# Reshaping an antibody interface against a phage protein

The starting design is an antibody Fv that sits on the loops and strands of its target, a phage protein. Nothing here is measured experimentally: structures and binding effects are all computational predictions.

Target sequence: MTNLYDETVEILEIHDKTIADIEYIGSSETKINTNKALELMKKTNYHSGYGGQEIADNLMIKGNGFIMTRGEYDGSEWWDYMQTDPSLPQVERDVKSFKTNRGWDSLEGINGLEDTKND

Starting design: VH: QVQLQQSGPRLVRPSQTLSLTCAISGDSVSAEYTSWSWIRQSPSRGLEWLGRTFYHSQWRDDYAVSVKSRITVNPDTSRNQFTLQLNSVTPEDTALYYCARRSTEELGPGGVFNYWGQGTLVTVSS VL: QSALTQPASVSGSPGQSITISCTGTSSDIGDYDYVSWYQQHPDKAPKVLLYEVSKRASGVSSRFSGSKSGNTASLTISGLQAEDQADYHCSSVNDEKELVFGGGTKLTVL

Predicted starting complex, target first:
């Protein structure tokens, strides 16, 4: 059994955020008072696994530098986290390709740039 | 065709970790619309689903409540395999262990385990 | 813990029909259509027969059919043949969203 509030706190902490960074809870159609939504989340327990998705599939959270949306596969469900304000390097780099033939590789791995991170 | 080949020790002592490997050919451990499970069978409990791993934007897992505190299912994309680790085993973990592939493409929420490994009988005994 | 109850054994003669029951609760059988059936011959891994209560897996004979009524799912094998002698397992999803199996039924063809 998963508590939705505890799950939310855990995902935020992984990304160095807290509940205080939340600015919006609801859907694209419905805005909820943030404090009331957080209290409801504390009382929301669900099962993730087989079967169907239990948490509202369009529930979202937006905050300082992030958006969270519900992900699901085969009944398993979670928060997907997207950073919206990444700190970006100022120095341009040359790259040869955006595409890998191995799957699950980074731009830096594809182009041999990983050993320059100290700069 | 998809084939699942199991390996690992057949005797494990109580309190140790049971580790099994399932090697995959004919498919990728990170394939879409698939998941990779461990299922065990014993005379007293029949078939038991233990847990799964799958890739959907990132690696995810689900574990049966009865073993959740002791189990890890790990994918290994470089070797195209996945493993079972079951910690702190007791004689009640003695069973025939299967790895299995579940497909949800066009089969819906009922899903099926359409490919199974050959099974590994693991005995937990002093 | 298995929440699905199957008879330990059933038997039938060649050419007859037999039915194997799988009883659970409203949350694992009655309200949802997650029931699957597996056939297992000695020393072999299970093989799926049916899913979503009544849909046959690819290559499965039409002699195998499935249904449910209330909290009981049923597997019916018509035109019973010697090779049908095997163990049969039902499965579903419980209220904790886990796959669960019945205790299994040994079918003997006499």
């Amino acid at each position: 059994m998963t508590n939705l509030y505890d799950e939310t706190v855990e995902i935020l902490e992984i990304h160095d955020k807290t509940i205080a960074d939340i600015e919006y809870i609801g859907s694209s159609e419905t805005k909820i008072n943030t404090n009331k939504a957080l209290e409801l989340m504390k009382k929301t327990n669900y099962h993730s696994g087989y079967g169907g998705q239990e948490i509202a599939d369009n529930l979202m959270i937006k905050g300082n530098g992030f958006i969270m949306t519900r992900g699901e596969y085969d009944g398993s469900e979670w928060w997907d986290y997207m950073q919206t304000d990444p700190s970006l390097p100022q120095v341009e780099r040359d790259v040869k390709s955006f595409k890998t033939n191995r799957g699950w590789d980074s731009l830096e791995g594809i182009n041999g740039l990983e050993d320059t991170k100290n700069d | 065709q998809v084939q699942l080949q199991q390996s690992g020790p057949r005797l494990v002592r109580p309190s140790q970790t049971l580790s099994l490997t399932c090697a995959i050919s004919g498919d990728s451990v990170s394939a879409e619309y698939t998941s990779w499970s461990w299922i065990r069978q014993s005379p007293s409990r029949g078939l038991e689903w233990l847990g799964r791993t799958f890739y959907h934007s990132q690696w995810r897992d689900d574990y049966a409540v009865s073993v959740k505190s002791r189990i890890t299912v790990n994918p290994d994309t470089s070797r195209n395999q996945f493993t079972l680790q079951l910690n702190s085993v007791t004689p009640e973990d003695t069973a025939l262990y299967y790895c299995a592939r579940r497909s949800t493409e066009e089969l819906g929420p009922g899903g099926v385990f359409n490919y199974w490994g050959q099974g590994t009988l693991v005995t937990v005994s002093s | 813990q298995s929440a699905l109850t199957q008879p330990a054994s059933v038997s039938g003669s060649p050419g007859q029909s037999i039915t194997i029951s799988c009883t659970g609760t409203s949350s694992d059988i009655g309200d949802y259509d997650y029931v699957s059936w597996y056939q297992q011959h000695p020393d072999k891994a299970p093989k799926v027969l049916l899913y979503e209560v009544s849909k046959r897996a690819s290559g499965v004979s039409s002699r195998f059919s499935g249904s449910k009524s209330g909290n009981t799912a049923s597997l019916t094998i018509s035109g019973l043949q010697a090779e049908d002698q095997a163990d049969y397992h039902c499965s579903s999803v419980n209220d904790e969203k886990e796959l669960v199996f019945g205790g299994g039924t040994k079918l003997t063809v006499l």

Binder residues are labelled VH or VL, and numbering is sequential along each chain.

Target Y50 rests against VH W49, R52 and R102 and VL V93, K97 and L99. Both arginines also form salt bridges with target D74. Nearby, VH F54, H56 and R60 lie against target W78, while the backbone of VH Y33 and T34 hydrogen-bonds to target Y73. This design is the first running best.

Mutant 1. Q: VH S57 grazes target D80, while VH Q58 and E106 make no lasting contact. Does VH S57I+Q58I+E106D improve predicted binding, or is it a liability? A: It's a predicted liability, and the start stays. The mutant cannot be placed reliably on the target, so contacts offer no explanation.

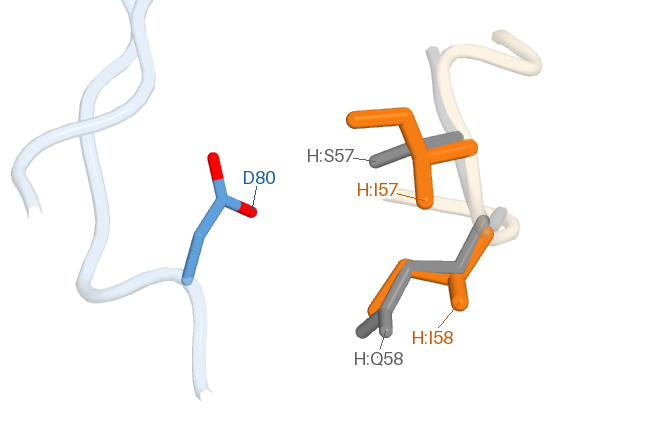
VH S57I+Q58I is laid onto the earlier pose near target D80, with old side chains gray, new ones orange and target residues blue. Throughout, dashed lines are the polar contacts of just the one model drawn; the text goes by what most predictions agree on, which may be fewer bonds.

Mutant 2. Q: Leaving VH Q58 alone, would VH S57I+E106D bind better or worse than the running best? A: Worse, by prediction, and again the pose is uncertain. The setback doesn't require VH Q58I, but either remaining replacement could be responsible.

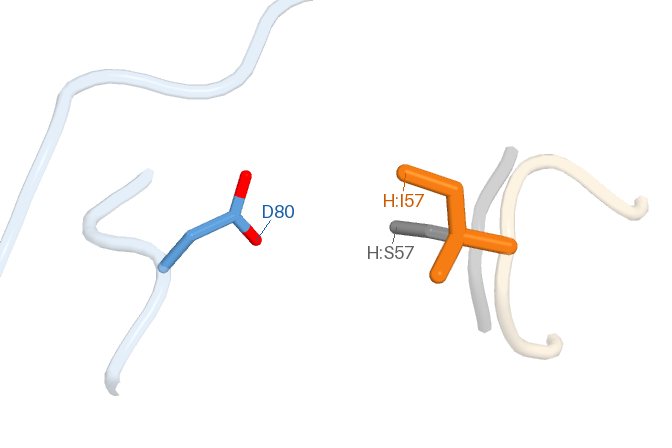
VH S57I is shown beside target D80.

Mutant 3. Q: VH R102 touches target Y50 and pairs with target D74. How does VH R102K affect affinity? A: There is no discernible predicted effect, so arginine stays. Lysine keeps the salt bridge and loses the Y50 contact, suggesting that positive charge is enough in this pose.

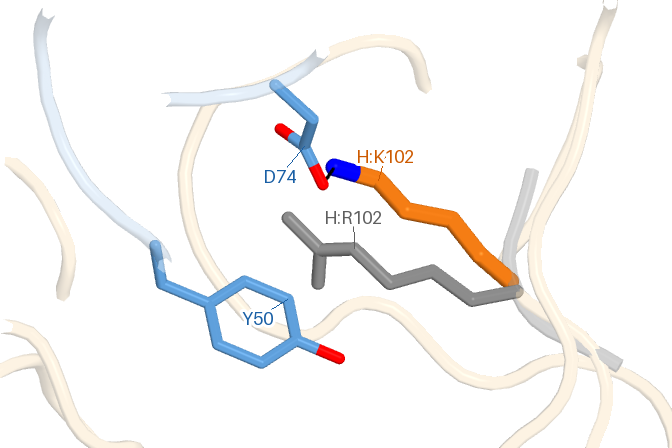
VH R102K appears with target Y50 and D74.

Mutant 4. Q: VH Q58 has no steady partner on the target. Is VH Q58I something I'd regret ordering? A: Not really; predicted binding is about the same, and it isn't kept. Isoleucine finds no partner either, which probably explains the indifference, although VH R102 slips off target Y50.

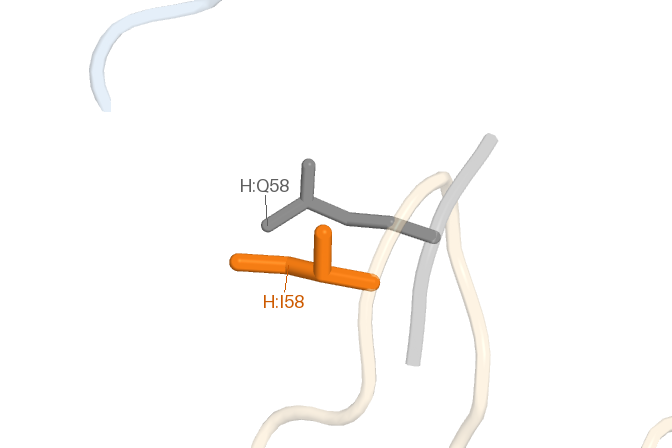
VH Q58I is shown with no target residue near enough to draw.

Mutant 5. Q: VH R52 touches target Y50 and pairs with D74; VH R60 touches target W78 and pairs with D80; VH E106 is unengaged. Does VH R52Y+R60Y+E106D help, or is it a liability? A: It improves predicted binding and becomes the running best. The pose shifts. VH Y52 lies against target G49 and Y50, hydrogen-bonding to the G49 backbone. VH Y60 nestles among target T2, E7, S48 and W78 and hydrogen-bonds to E7. The VH D106 backbone bonds to target Y73, which VH Y33 and T34 no longer do, though the aspartate sits near the like charge of target D74. Tyrosine's broad ring and hydroxyl may repay the lost salt bridges, but no single replacement can take the credit.

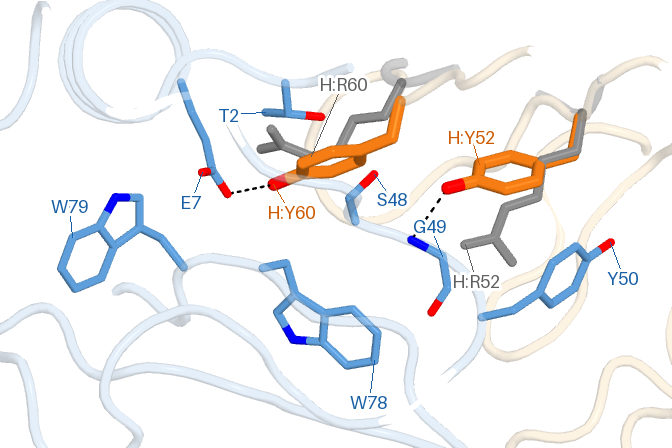
VH R52Y+R60Y is shown near target E7, G49, Y50 and W78, with the old binder laid onto the new pose.

Mutant 6. Q: VH R102 now touches target Y50 and D74, hydrogen-bonding to S76 and the D74 backbone. Would VH R102K bind better or worse than the running best? A: Better, by prediction, and it is carried forward. Lysine keeps the Y50 contact and the backbone bond, while VL Y34 gains a bond to the target G52 backbone. The slimmer side chain may suit the shifted pose, which would explain why the same replacement is neutral in mutant 3.

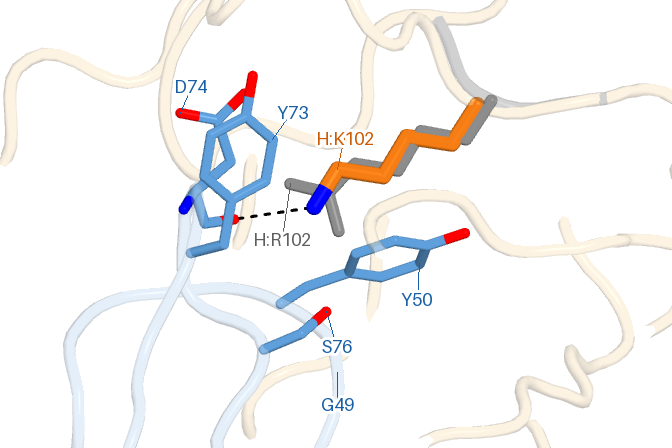
VH R102K sits among target G49, Y50, Y73, D74 and S76.

Mutant 7. Q: VH H56 touches and hydrogen-bonds to target W78, VH F113 meets target Y50, and VL K97 lies along target H47 and E54. What does VH H56W + VH F113V + VL K97F do to affinity? A: Predicted affinity falls sharply, and the mutant is dropped. No dependable pose emerges, leaving the cause unresolved.

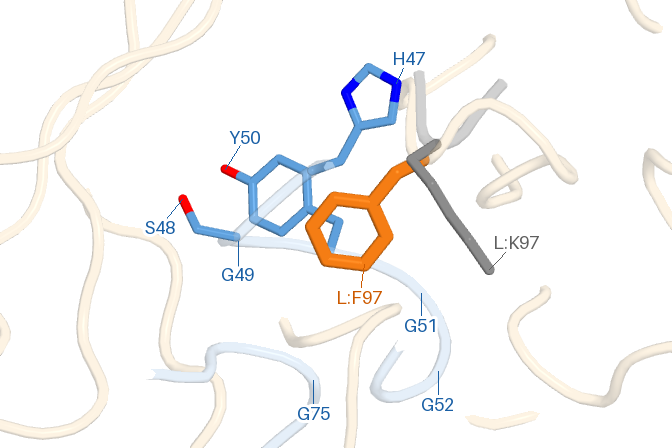
VL K97F is laid onto the earlier pose beside the target loop from H47 to G52.

Mutant 8. Q: VH Q58 now touches target E7 and E10 and bonds to the E7 backbone; VH P109 touches target G51 and shares a backbone hydrogen bond with it. Would I regret ordering VH Q58I+P109G? A: No, predicted binding improves, and both replacements join the running best. VH I58 rests on target helix residues E7, E10, I11 and I14, gaining hydrophobic partners it lacks in mutant 4. VH G109 keeps the G51 bond and adds a backbone bond to target D74, plausibly because glycine has the amide hydrogen that proline lacks. Either replacement, or both, could drive the gain.

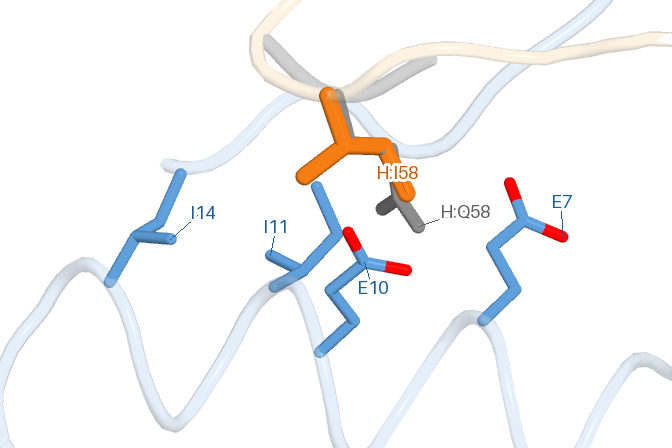
VH Q58I faces target E7, E10, I11 and I14.

Mutant 9. Q: VH S57 only brushes target I11 and I14, and VL V93 touches target Y50. Does VH S57I + VL V93I improve binding, or is it a liability? A: It's a predicted liability and is discarded. VH I57 reaches target I11, I14 and D80, while VL I93 still meets Y50. Crowding, or a greasy group beside a carboxylate, might offset the added contact.

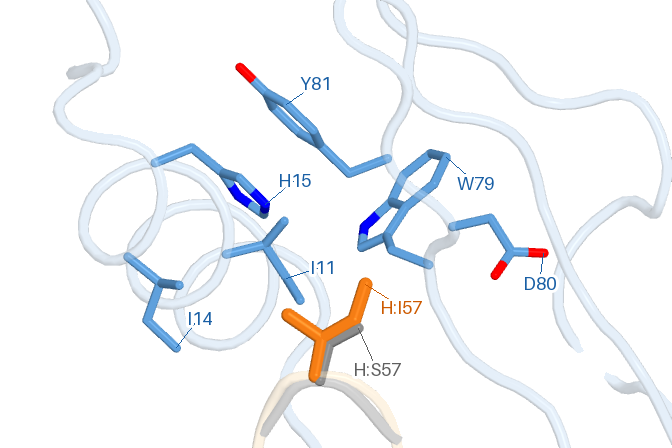
VH S57I is shown near target I11, I14 and D80.

Mutant 10. Q: VH Y60 contacts target T2, E7, S48 and W78. The backbones of VH T104 and D106 bond to target Y73, and D106 also leans on Y73 and D74. Would VH Y60R+T104V+D106E bind better or worse than the running best? A: Far worse in the prediction, so nothing changes. There is no trustworthy pose to inspect. Undoing part of mutant 5 may undermine the shifted fit, though VH T104V could also contribute.

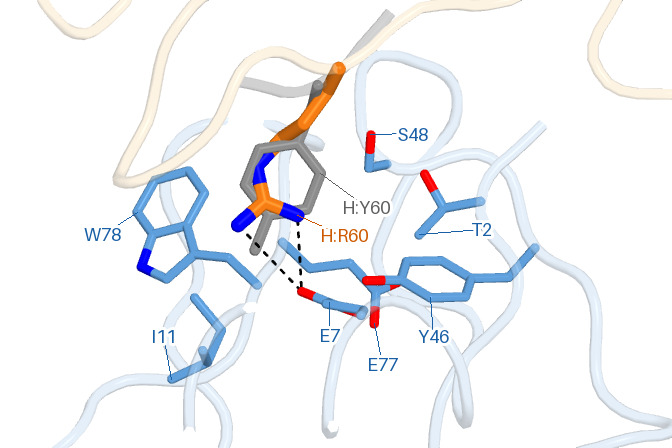
VH Y60R appears with target residues including T2, E7, S48 and W78.

Mutant 11. Q: VH F54 touches target S48 and S76; VH H56 rests on target W78 and hydrogen-bonds to it and D80. How does VH F54Y+H56R affect affinity? A: Predicted affinity drops steeply, and neither is kept. VH Y54 adds hydrogen bonds to target S48 and the E77 backbone. VH R56 forms a salt bridge with D80 but loses the bond to W78. The new polar contacts may not repay the cost of shedding water and losing histidine's fit.

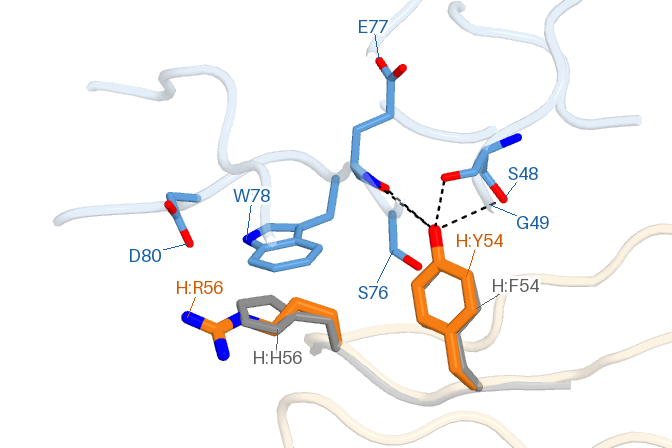
VH F54Y+H56R is shown near target S48, S76, E77, W78 and D80.

Mutant 12. Q: VH Y33 lies against target Y73 and W78, and the VH G109 backbone bonds to target G51 and D74. Is VH Y33M+G109Y an order I'd regret? A: Probably; predicted binding worsens, and the running best stands. VH M33 loses W78. VH Y109 gains contacts, including a hydrogen bond to target E72, but loses its backbone bond to D74, and VH D106 lets go of target Y73 and D74. The ring may disturb the loop, though the methionine could share the blame.

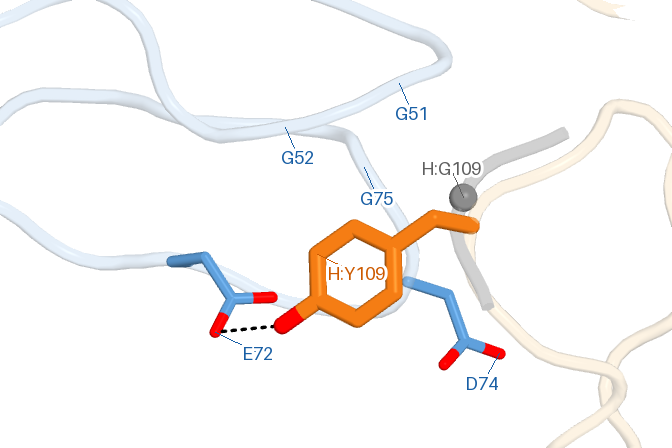
VH G109Y sits beside target G51, G52, E72, D74 and G75.

Mutant 13. Q: VH H56 bridges target W78 and D80. Does VH H56N alone improve binding, or is it a liability? A: It's a large predicted liability, so histidine stays. Asparagine still touches and bonds to W78 but misses D80, and VH D106 and VL L99 lose packing elsewhere. Histidine's ring, with its two nitrogens, probably has the geometry to serve both partners.

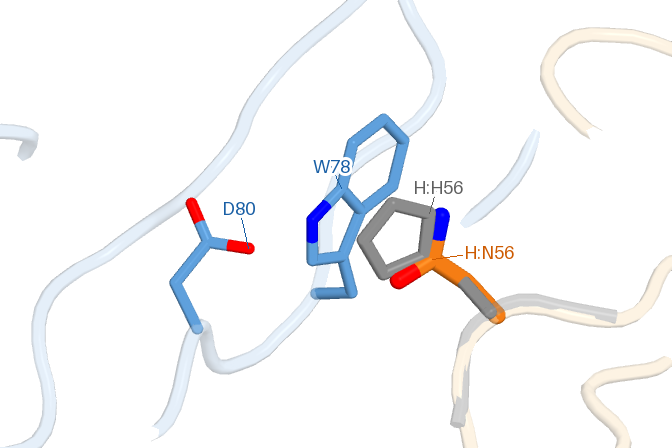
VH H56N is shown with target W78 and D80.

Mutant 14. Q: VH H56 bonds to target W78 and D80, and VH G109 to target G51 and D74. Would VH H56Y+G109L bind better or worse than the running best? A: Far worse, as computed, and it is dropped. VH Y56 bonds to D80 but no longer to W78. VH L109 loses the backbone bond to D74, and VH D106 disengages as in mutant 12, again suggesting that bulk disrupts this loop.

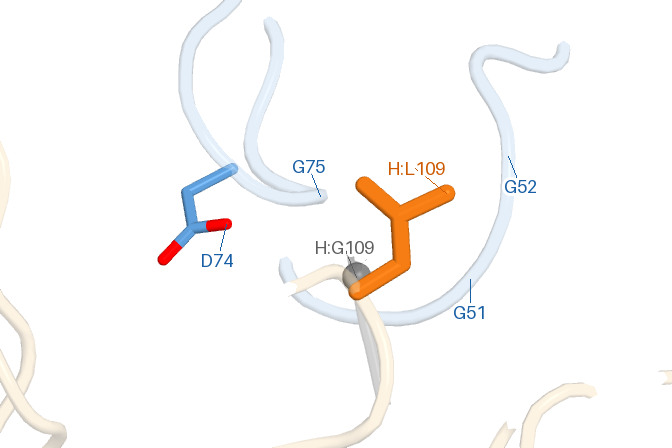
VH G109L appears with target G51, G52, D74 and G75.

The overall best is mutant 8, which carries VH R52Y+Q58I+R60Y+R102K+E106D+P109G and is predicted to bind far better than the start.

Final design: VH: QVQLQQSGPRLVRPSQTLSLTCAISGDSVSAEYTSWSWIRQSPSRGLEWLGYTFYHSIWYDDYAVSVKSRITVNPDTSRNQFTLQLNSVTPEDTALYYCARKSTEDLGGGGVFNYWGQGTLVTVSS VL: QSALTQPASVSGSPGQSITISCTGTSSDIGDYDYVSWYQQHPDKAPKVLLYEVSKRASGVSSRFSGSKSGNTASLTISGLQAEDQADYHCSSVNDEKELVFGGGTKLTVL

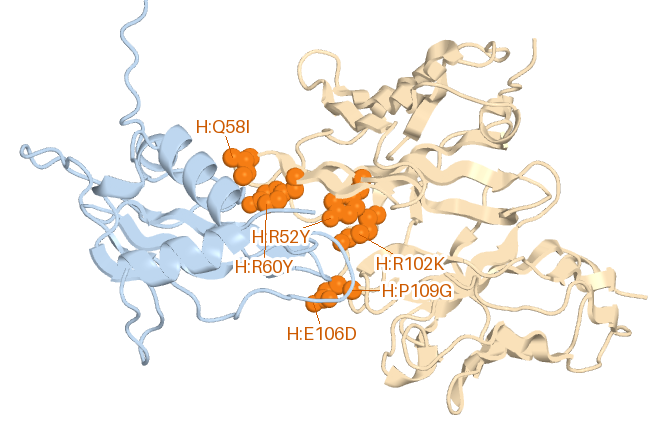
The final complex shows the target in pale blue, the binder in pale orange and the side chains that differ from the start as orange spheres.

What does this target want? The predictions favor enclosing target Y50 with aromatic and aliphatic side chains: VH W49 and Y52, and VL V93 and L99. Around target W78 they favor rings at VH Y33, H56 and Y60, with histidine bonding to both W78 and D80. In the shifted pose, they favor hydrophobic VH I58 against the target helix, lysine at VH 102, and a CDR-H3 with D106 and G109 whose backbone grips target G51, Y73 and D74. Only lysine at VH 102 and histidine at VH 56 have their advantage isolated by single replacements.

The predictions argue against replacing VH H56 and, less directly, against bulk at VH 109 or isoleucine at VH 57. Extra contacts and salt bridges do not reliably improve predicted binding, and a neutral replacement deserves another look once the pose moves.